The target was the ZPR1 zinc finger domain-containing protein of Candidatus Sysuiplasma superficiale.

Target sequence: MPCIACGERKMINTLTSLTLPYIGRAMQTTYVCGSCGFKHSDLIILENKGPTRFELSVESARALDSKIVRSNSGTIRIPEIGTNIEPGTASECFITNVEGVLNRISDVVSLVKMDAEQDVYERCERLLERIDRMKEGNEPFHLVVEDPYGNSAIIGKDVSVTELDENQARLLQTGETTFDISSGGPGGFMNTGPKRQ

Starting nanobody, numbered sequentially along the chain: EVQLVESGGGLVQPGGSLRLSCAASGSTFSALPKAWYRQAPGKGRELVAGISIKGGTKYADSVKGRFTISRDNAKNTLYLQMNSLRPEDTAVYYCAFGLFNLDGVSIRYYWGQGTLVTVSS

Backbone model:
């Protein structure tokens, strides 16, 4: 098949069975172009553990090391700052910690601040300062992970786990959309995104 | 549907250069902040460089002076010029487009599939 990046018919496909830490069994399809080096991987998680919510109260610097396992269907929320990190292009299944989540938010807010005028700039500065206090363990907050397929998790001490009902799970799949273009899951021919309509 | 396609990775000797490209498709993200991230084996995904909608740039300390982010808005393409490459730069590099809504901070990343950069002698 022709390469999406260069148009040459040099694509090599492989299929690999793997087990992801904390997530479980998955299948990975990898496409590599022999001509230009374009690489494309699709990841299909073979587990469905049902819709689940994890909640962690981050009250000290020690809780910042708690692990966050985010599947391609997981939403991360910090209610105190009104932040949601929604599923997007679903190539990313990763393990980080609470501080890593805060760093990712700071990265985006910093880029927005560069272009901001007056009151938006001031809001960004206040948010960055608040996030800095959170990263130092000087401001308590809650970290919430919700996943309609239950493939995300918080791993740590004193983590609350709740099964979501069908209405709660449905809201996640149609969640906070600010564009019409919320993407499907990994891969060009398979829709594994958060939306089910 | 938004798709991001990275290219330009490969094997290079220390001190060498590579230029990464990220072609974007879809109808709605030409006005989004853009970034390159990288992930080395066993490590988390880290910001390498970001570019704001108006062209302001930010770099990780580890790449300042060696890497340059740029874009061509007419072609909807993001670039990363990587010079003076070191073995520590070995990673899968990802382009990312982000949406940020300040009133209820809603962040959605669109990621490419990644391109492998290997720096070894």
């Amino acid at each position: 098949m022709p390469c999406i990046a260069c148009g040459e018919r040099k694509m090599i496909n492989t299929l690999t069975s793997l087990t992801l830490p904390y997530i479980g069994r998955a299948m990975q399809t990898t496409y590599v172009c022999g001509s230009c080096g374009f690489k494309h991987s699709d990841l299909i998680i073979l587990e469905n553990k049902g819709p689940t919510r994890f909640e962690l109260s981050v009250e000290s610097a020690r809780a910042l090391d708690s692990k966050i396992v985010r599947s391609n269907s997981g939403t991360i929320r910090i209610p105190e700052i009104g932040t949601n990190i929604e599923p997007g292009t679903a190539s990313e299944c990763f393990i980080t910690n609470v501080e890593g989540v805060l760093n990712r938010i700071s990265d985006v807010v910093s880029l927005v601040k560069m272009d901001a005028e007056q009151d938006v700039y001031e809001r960004c500065e206040r948010l960055l300062e608040r996030i800095d206090r959170m990263k130092e363990g000087n401001e308590p907050f809650h970290l919430v992970v919700e996943d309609p397929y239950g493939n995300s998790a918080i791993i740590g001490k004193d983590v609350s786990v709740t099964e979501l009902d069908e209405n709660q799970a449905r809201l996640l799949q149609t969640g906070e959309t600010t564009f019409d273009i919320s993407s499907g899951g990994p891969g060009g021919f398979m829709n594994t995104g958060p939306k089910r309509q | 549907e938004v798709q991001l396609v990275e290219s330009g990775g490969g094997l290079v000797q220390p001190g060498g250069s590579l230029r990464l490209s990220c072609a974007a498709s879809g109808s709605t993200f030409s006005a989004l902040p853009k970034a390159w991230y990288r992930q080395a084996p066993g490590k988390g995904r880290e910001l390498v460089a970001g570019i704001s909608i108006k062209g302001g740039t930010k770099y990780a300390d580890s790449v300042k002076g060696r890497f340059t982010i740029s874009r061509d808005n007419a072609k909807n393409t993001l670039y990363l010029q990587m010079n003076s490459l070191r073995p520590e730069d070995t990673a899968v590099y990802y382009c990312a487009f982000g949406l940020f809504n300040l009133d209820g901070v809603s962040i959605r990343y669109y990621w490419g599939q990644g391109t492998l950069v290997t720096v070894s002698s």

Nothing was measured in the lab: the structures were modelled, and every effect was judged from a computed assessment of the interface.

The first mutant changed the nanobody's Ser52 to Pro in CDR2 and Phe100 to Ile in CDR3, and came out far behind the starting design in the prediction. Ser52 had hydrogen bonded to the target's Asp115, while Phe100 lay against its Val108, Val109 and Val112. Proline lacks the hydroxyl and isoleucine has less reach, but the mutant could not be placed reliably, so neither explanation could be checked. The starting design remained the incumbent.

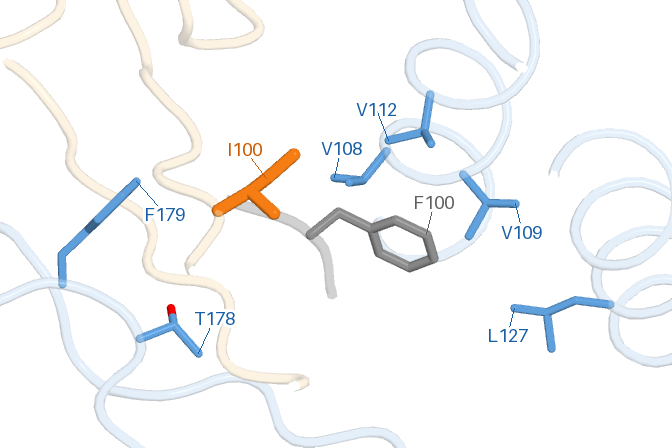
Phe100 to Ile, overlaid on the earlier pose near target Val108, Val109 and Val112, with the old side chain gray, the new one orange and the target blue. Here and below, any dashes link polar atoms that lie close in one sampled model; the description keeps to bonds found in a majority of the models.

Three CDR3 mutations followed: Leu102 to Val, Gly104 to Thr and Val105 to Lys. Computed binding went up sharply, and this mutant became the incumbent. Val102 kept the contact with target Val120, and Thr104, like the glycine, only grazed target Gly82. Lys105 preserved the backbone pairing with the target strand at Asn84, gave up Leu127, and gained packing against Gly82 and a hydrogen bond to the Ile81 backbone. A long side chain with a polar tip may suit this strand edge, although the pose shifted and the three mutations shared the credit.

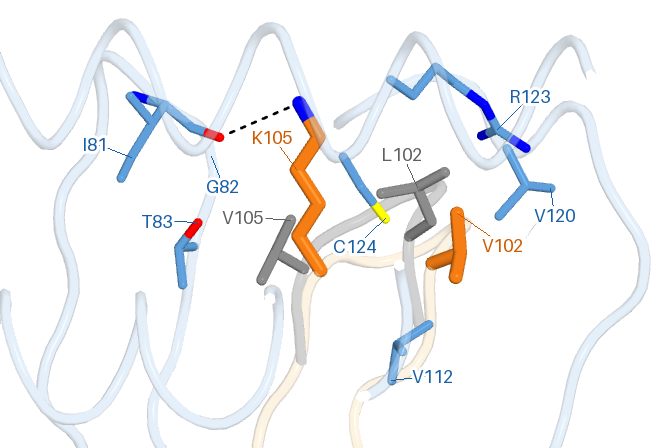
Val105 to Lys and Leu102 to Val, with target Ile81, Gly82, Thr83 and Val120.

Changing Ile53 to Leu in CDR2, with Lys105 to Tyr and Tyr109 to Lys in CDR3, was predicted to weaken binding greatly. Leu53 kept its backbone hydrogen bond to target Asp115, but Tyr105 lost the one to target Ile81. Tyr109 had rested against the target's Ile85, Arg104 and Val108 and hydrogen bonded to the Arg104 backbone; lysine retained only Val108. It probably filled that space poorly, and it brought a positive charge near an arginine.

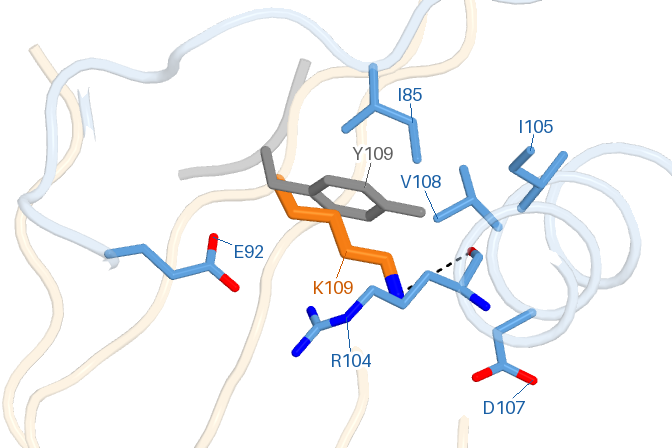
Tyr109 to Lys, with target Ile85, Arg104 and Val108.

The next mutant combined Ile51 to Arg in CDR2 with Asp103 to Gly and Tyr109 to Arg in CDR3. It fell far behind in the prediction and had no dependable pose. Ile51 had hardly met the target, but Asp103 had formed a salt bridge with target Arg123, which glycine cannot do. Replacing the ring at 109 with another cation may have added to the cost.

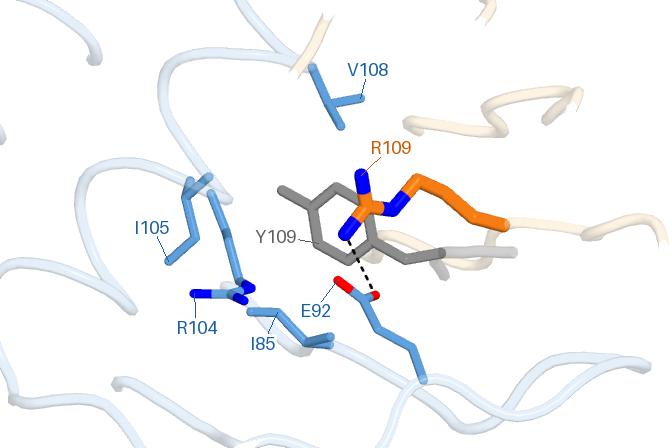
Tyr109 to Arg, with target Ile85, Arg104 and Val108.

With Pro33 to Tyr in CDR1, plus Phe100 to Leu and Arg108 to His in CDR3, the modelled interface deteriorated badly. Tyr33 still met target Leu111, but Leu100 reached only Val112 of the three target valines, and His108 traded the salt bridge with target Glu86 for contact with Thr178. Lys105 also lost its backbone pairing. Reduced hydrophobic cover and a lost charge pair could both have contributed.

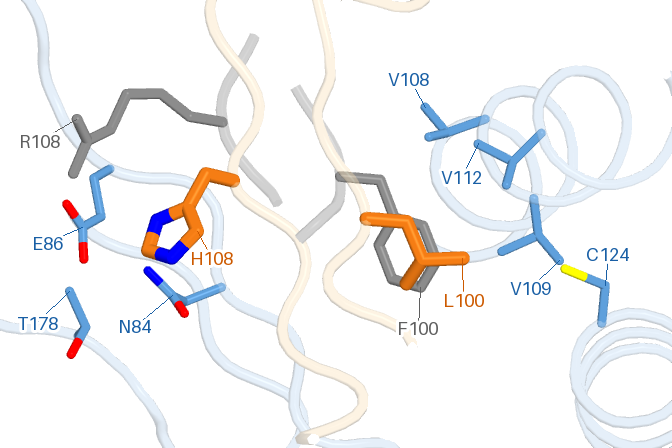
Arg108 to His and Phe100 to Leu, with target Glu86, Val108, Val109, Val112 and Thr178.

Leu99 to Tyr and Ser106 to Arg, both in CDR3, were predicted to boost binding. Position 99 only skimmed target Val108 with either side chain. Ser106 had hydrogen bonded to target Glu86, whereas arginine lay along that glutamate, formed a salt bridge with it and reached the target's Thr178 backbone. That made Arg106 the likelier contributor, though it was not tested alone. As the pose adjusted, the nanobody's Tyr37 gained contact with target Arg104, and Lys105 lost its bond to target Ile81. This mutant became the incumbent.

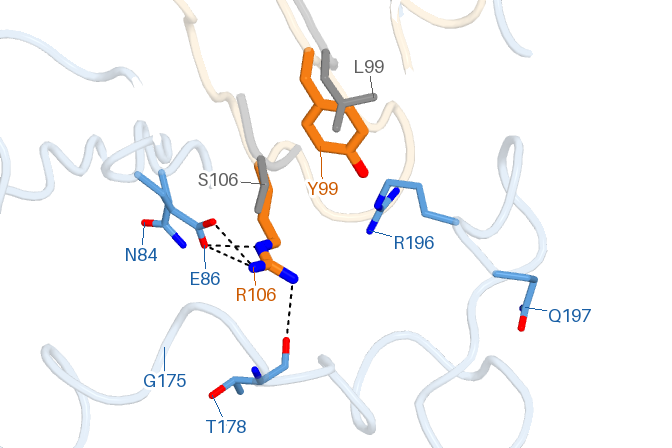
Ser106 to Arg and Leu99 to Tyr, with target Asn84, Glu86 and Thr178.

Computed binding went down for Ser52 to Ile, Phe100 to Trp and Asp103 to Glu. The nanobody adopted a different pose, in which Ile52 touched target Met114 but had no hydroxyl for Asp115. Trp100 left the valine patch for target Val120 and Ile181, and Glu103 found no stable partner despite keeping its charge. Extra length seemed unhelpful at 100 and 103, although the rearrangement blurred the individual effects.

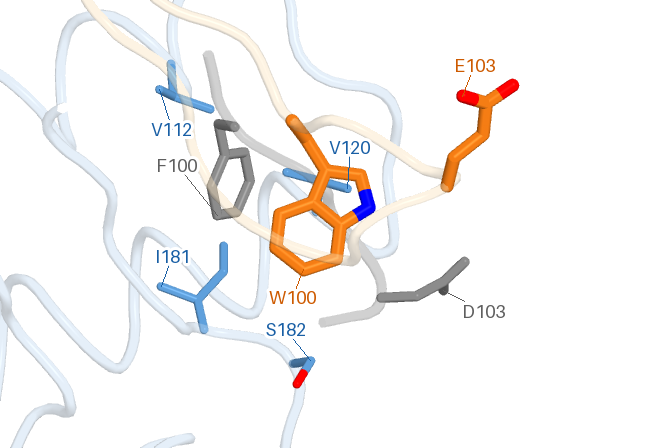
Phe100 to Trp and Asp103 to Glu, with the old binder overlaid on the new pose near target Val112, Val120 and Ile181.

A mutant carrying Thr104 to Pro, Lys105 to Ser and Ile107 to Thr in CDR3 came out far behind the incumbent in the prediction. Ile107 had paired its backbone with the target's Asn84 and Glu86 while its side chain nestled against Ile85, Ile105 and Val108. Threonine lost that packing and paired with Gly82 and Asn84, suggesting that the loop had slid along the strand. Pro104 gained a backbone bond to target Gly82, but Ser105 made little contact, and the salt bridges from Asp103 and Arg106 disappeared.

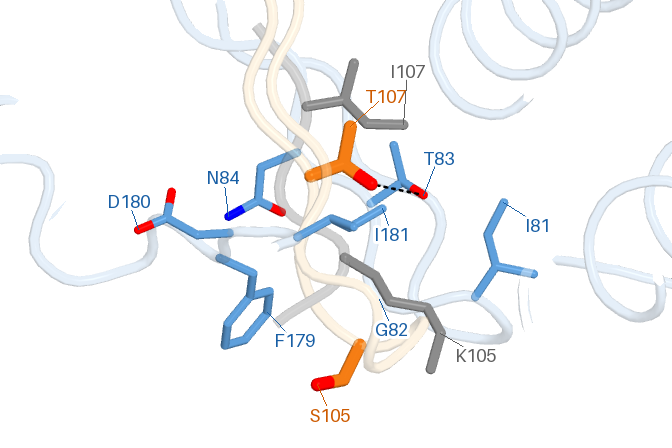
Ile107 to Thr and Lys105 to Ser, with target Gly82, Thr83 and Asn84.

Ser52 to Arg and Lys54 to Tyr in CDR2, together with Tyr99 to Asn, were predicted to diminish binding severely. Ser52 and the backbone of Lys54 had both hydrogen bonded to target Asp115. Arginine might seem a natural partner for an aspartate, but it may have been too bulky this close to the helix. No trustworthy pose emerged to settle the matter.

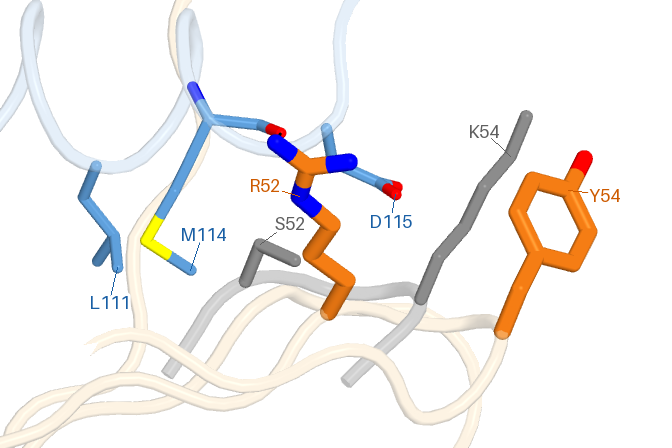
Ser52 to Arg and Lys54 to Tyr, with target Leu111, Met114 and Asp115.

The modelled interface deteriorated steeply on changing Phe100 to Ile and Val102 to Ala. Phe100 had spanned the target's Val108, Val109, Val112 and Leu127, of which isoleucine kept only Val112. Ala102 lost hold of target Val120 and Arg123. Shrinking both side chains probably left the hydrophobic surface of these helices poorly covered.

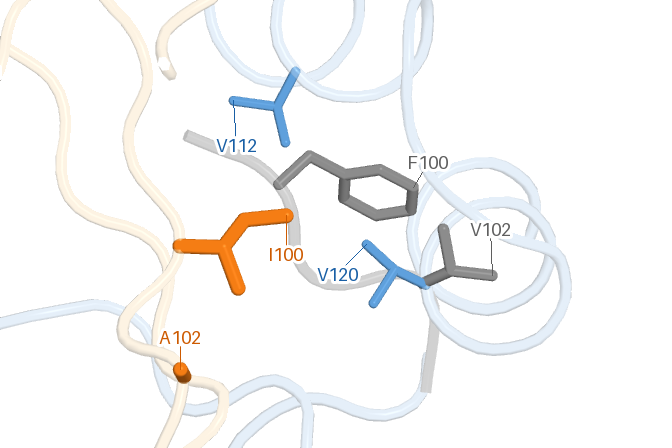
Phe100 to Ile and Val102 to Ala, with the old binder overlaid on the new pose near target Val112 and Val120.

Two tyrosines came next, Ser52 to Tyr and Ile107 to Tyr, and computed binding dropped a long way. Tyr52 touched target Met114 without bonding to Asp115. Tyr107 lost both backbone links to the strand and lay against target Val109 and Leu127 instead, as though the ring could not fit the isoleucine's site. The framework's Tyr37 and Leu47 also came away from target Asp107.

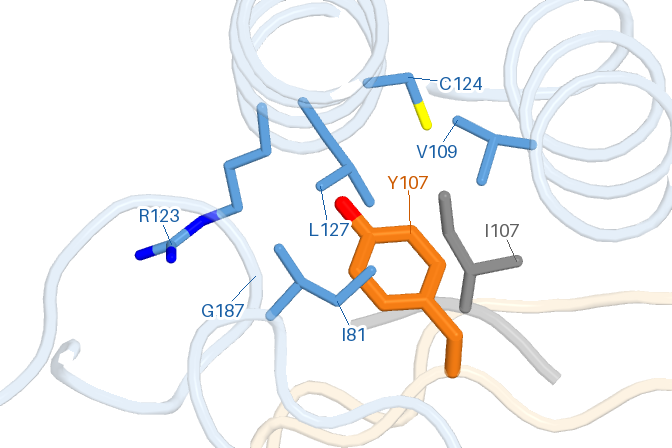
Ile107 to Tyr, with the old binder overlaid on the new pose near target Val109 and Leu127.

Ile51 to Leu, Lys54 to Pro and Tyr109 to Phe were predicted to weaken binding substantially. Position 51 stayed peripheral. Proline, having no backbone NH, lost the hydrogen bond to target Asp115. Phe109 still lay against target Arg104 and Val108 but no longer bonded to their backbones. The shifted pose also put the framework's Arg45 near the like charge of target Arg104, so the missing hydroxyl was only one possible cause.

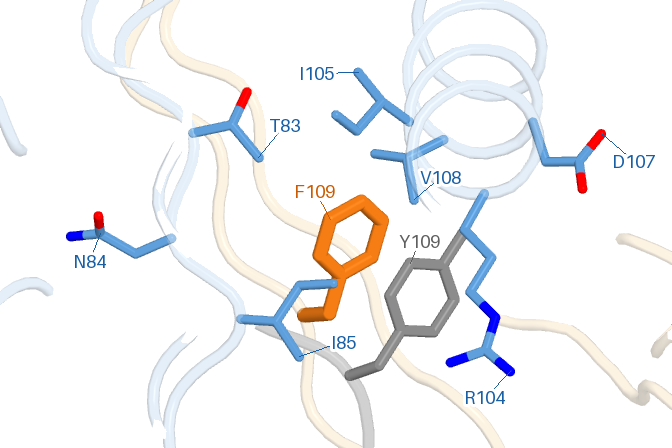
Tyr109 to Phe, with target Ile85, Arg104 and Val108.

The prediction put Gly50 to Lys in CDR2, combined with Thr104 to Val and Ile107 to Thr, far behind the incumbent. Gly50 had just brushed target Leu111, perhaps leaving too little room for lysine, while Thr104 had made little contact. Threonine again removed hydrophobic bulk at 107. The pose was too uncertain to distinguish these effects.

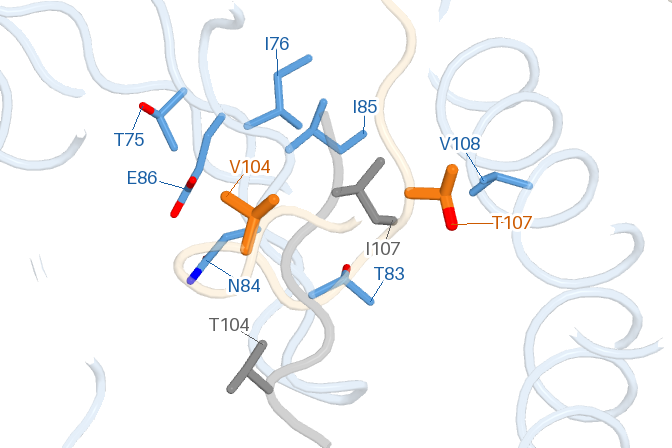
Ile107 to Thr and Thr104 to Val, overlaid on the earlier pose near target Asn84, Ile85, Glu86 and Val108.

For Gly56 to Asn in CDR2 with Tyr99 to Glu, computed binding went down. Asn56 actually added packing against target Met114 and a hydrogen bond to Asp115, and Glu99 remained as marginal as the tyrosine. These local contacts did not explain the result. Elsewhere, Tyr37 lost target Arg104, Arg45 approached it, and Tyr109 lost its bond to the target's Val108 backbone.

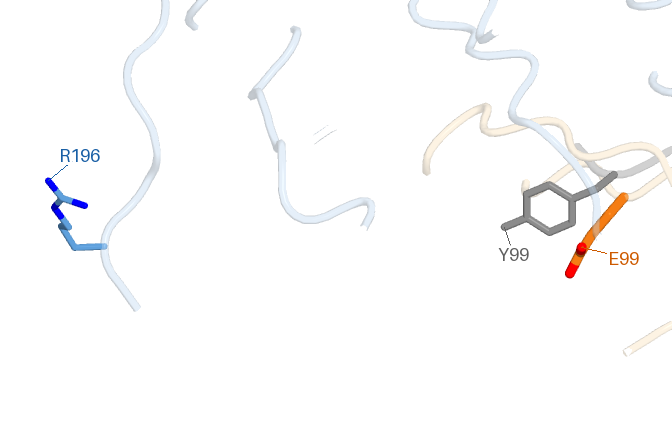
Tyr99 to Glu, with target Arg196.

Asp103 to Leu, Arg106 to Gly and Ile107 to Thr were predicted to diminish binding heavily. Leu103 could not replace the salt bridge to target Arg123, and Gly106 gave up the one to Glu86 along with the bond to Thr178. Thr107 kept only its backbone pairing with target Asn84. CDR3 had apparently lost both charged and hydrophobic anchors.

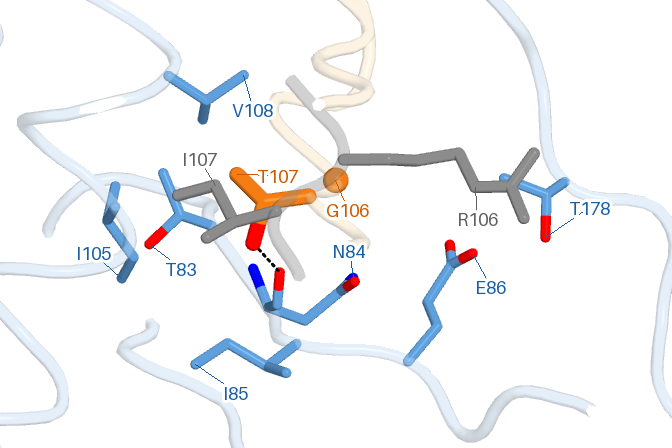
Ile107 to Thr and Arg106 to Gly, with target Asn84, Ile85, Glu86 and Thr178.

Tyr99 to Asn and Tyr110 to Ser, both in CDR3, came out behind in the prediction. Neither position made much contact before or after, with 99 near target Val108 and 110 near target Thr89 and Ala90. Again Tyr37 left target Arg104, Arg45 drew close to it, and Tyr109 lost a hydrogen bond. The rings may have supported the loop indirectly, but their contacts did not show how.

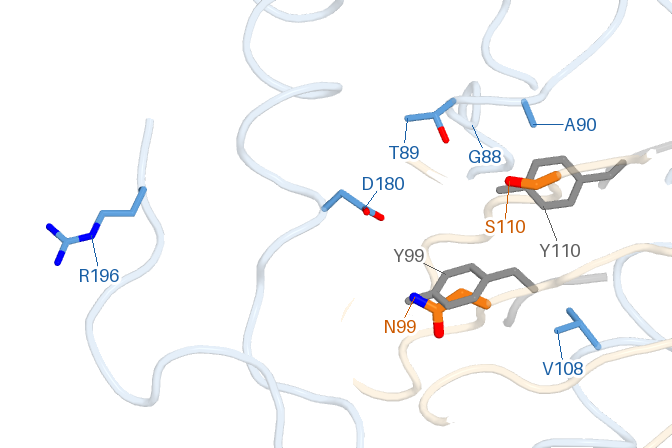
Tyr110 to Ser and Tyr99 to Asn, with target Gly88, Thr89, Ala90 and Val108.

The best design overall was therefore the sixth mutant, carrying Leu99 to Tyr, Leu102 to Val, Gly104 to Thr, Val105 to Lys and Ser106 to Arg. It came out far ahead of the start in the prediction, with a confidently modelled interface.

Final sequence: EVQLVESGGGLVQPGGSLRLSCAASGSTFSALPKAWYRQAPGKGRELVAGISIKGGTKYADSVKGRFTISRDNAKNTLYLQMNSLRPEDTAVYYCAFGYFNVDTKRIRYYWGQGTLVTVSS

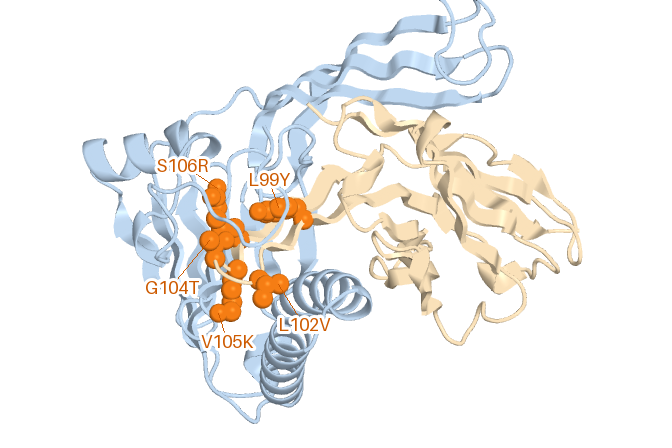
The final complex, with the target pale blue, the nanobody pale orange and the side chains that differ from the start as orange spheres.

Since the mutations always came in groups, the preferences at individual positions remained inferences. The predictions favored a CDR3 that paired with the target strand at Asn84 and Glu86 through the backbones of Lys105 and Ile107, while covering the neighboring helices with well-fitted hydrophobic side chains. That meant isoleucine at 107 against target Ile85, Ile105 and Val108, phenylalanine at 100 across the valine patch, and valine at 102 on target Val120. Around this core they favored Asp103 opposite target Arg123, arginines at 106 and 108 opposite target Glu86, and Tyr109 bonding to the helix backbone. Target Asp115 was best served by a small Ser52 and available backbone NH groups at 53 and 54, and target Asp107 by the framework's Tyr37 and Leu47.

The predictions disfavored mutants that resized 100 or 107, put bulk at 52 or proline at 52 or 54, broke the salt bridges, or brought positive charge toward target Arg104. Even the lightly engaged tyrosines at 99 and 110 seemed worth keeping.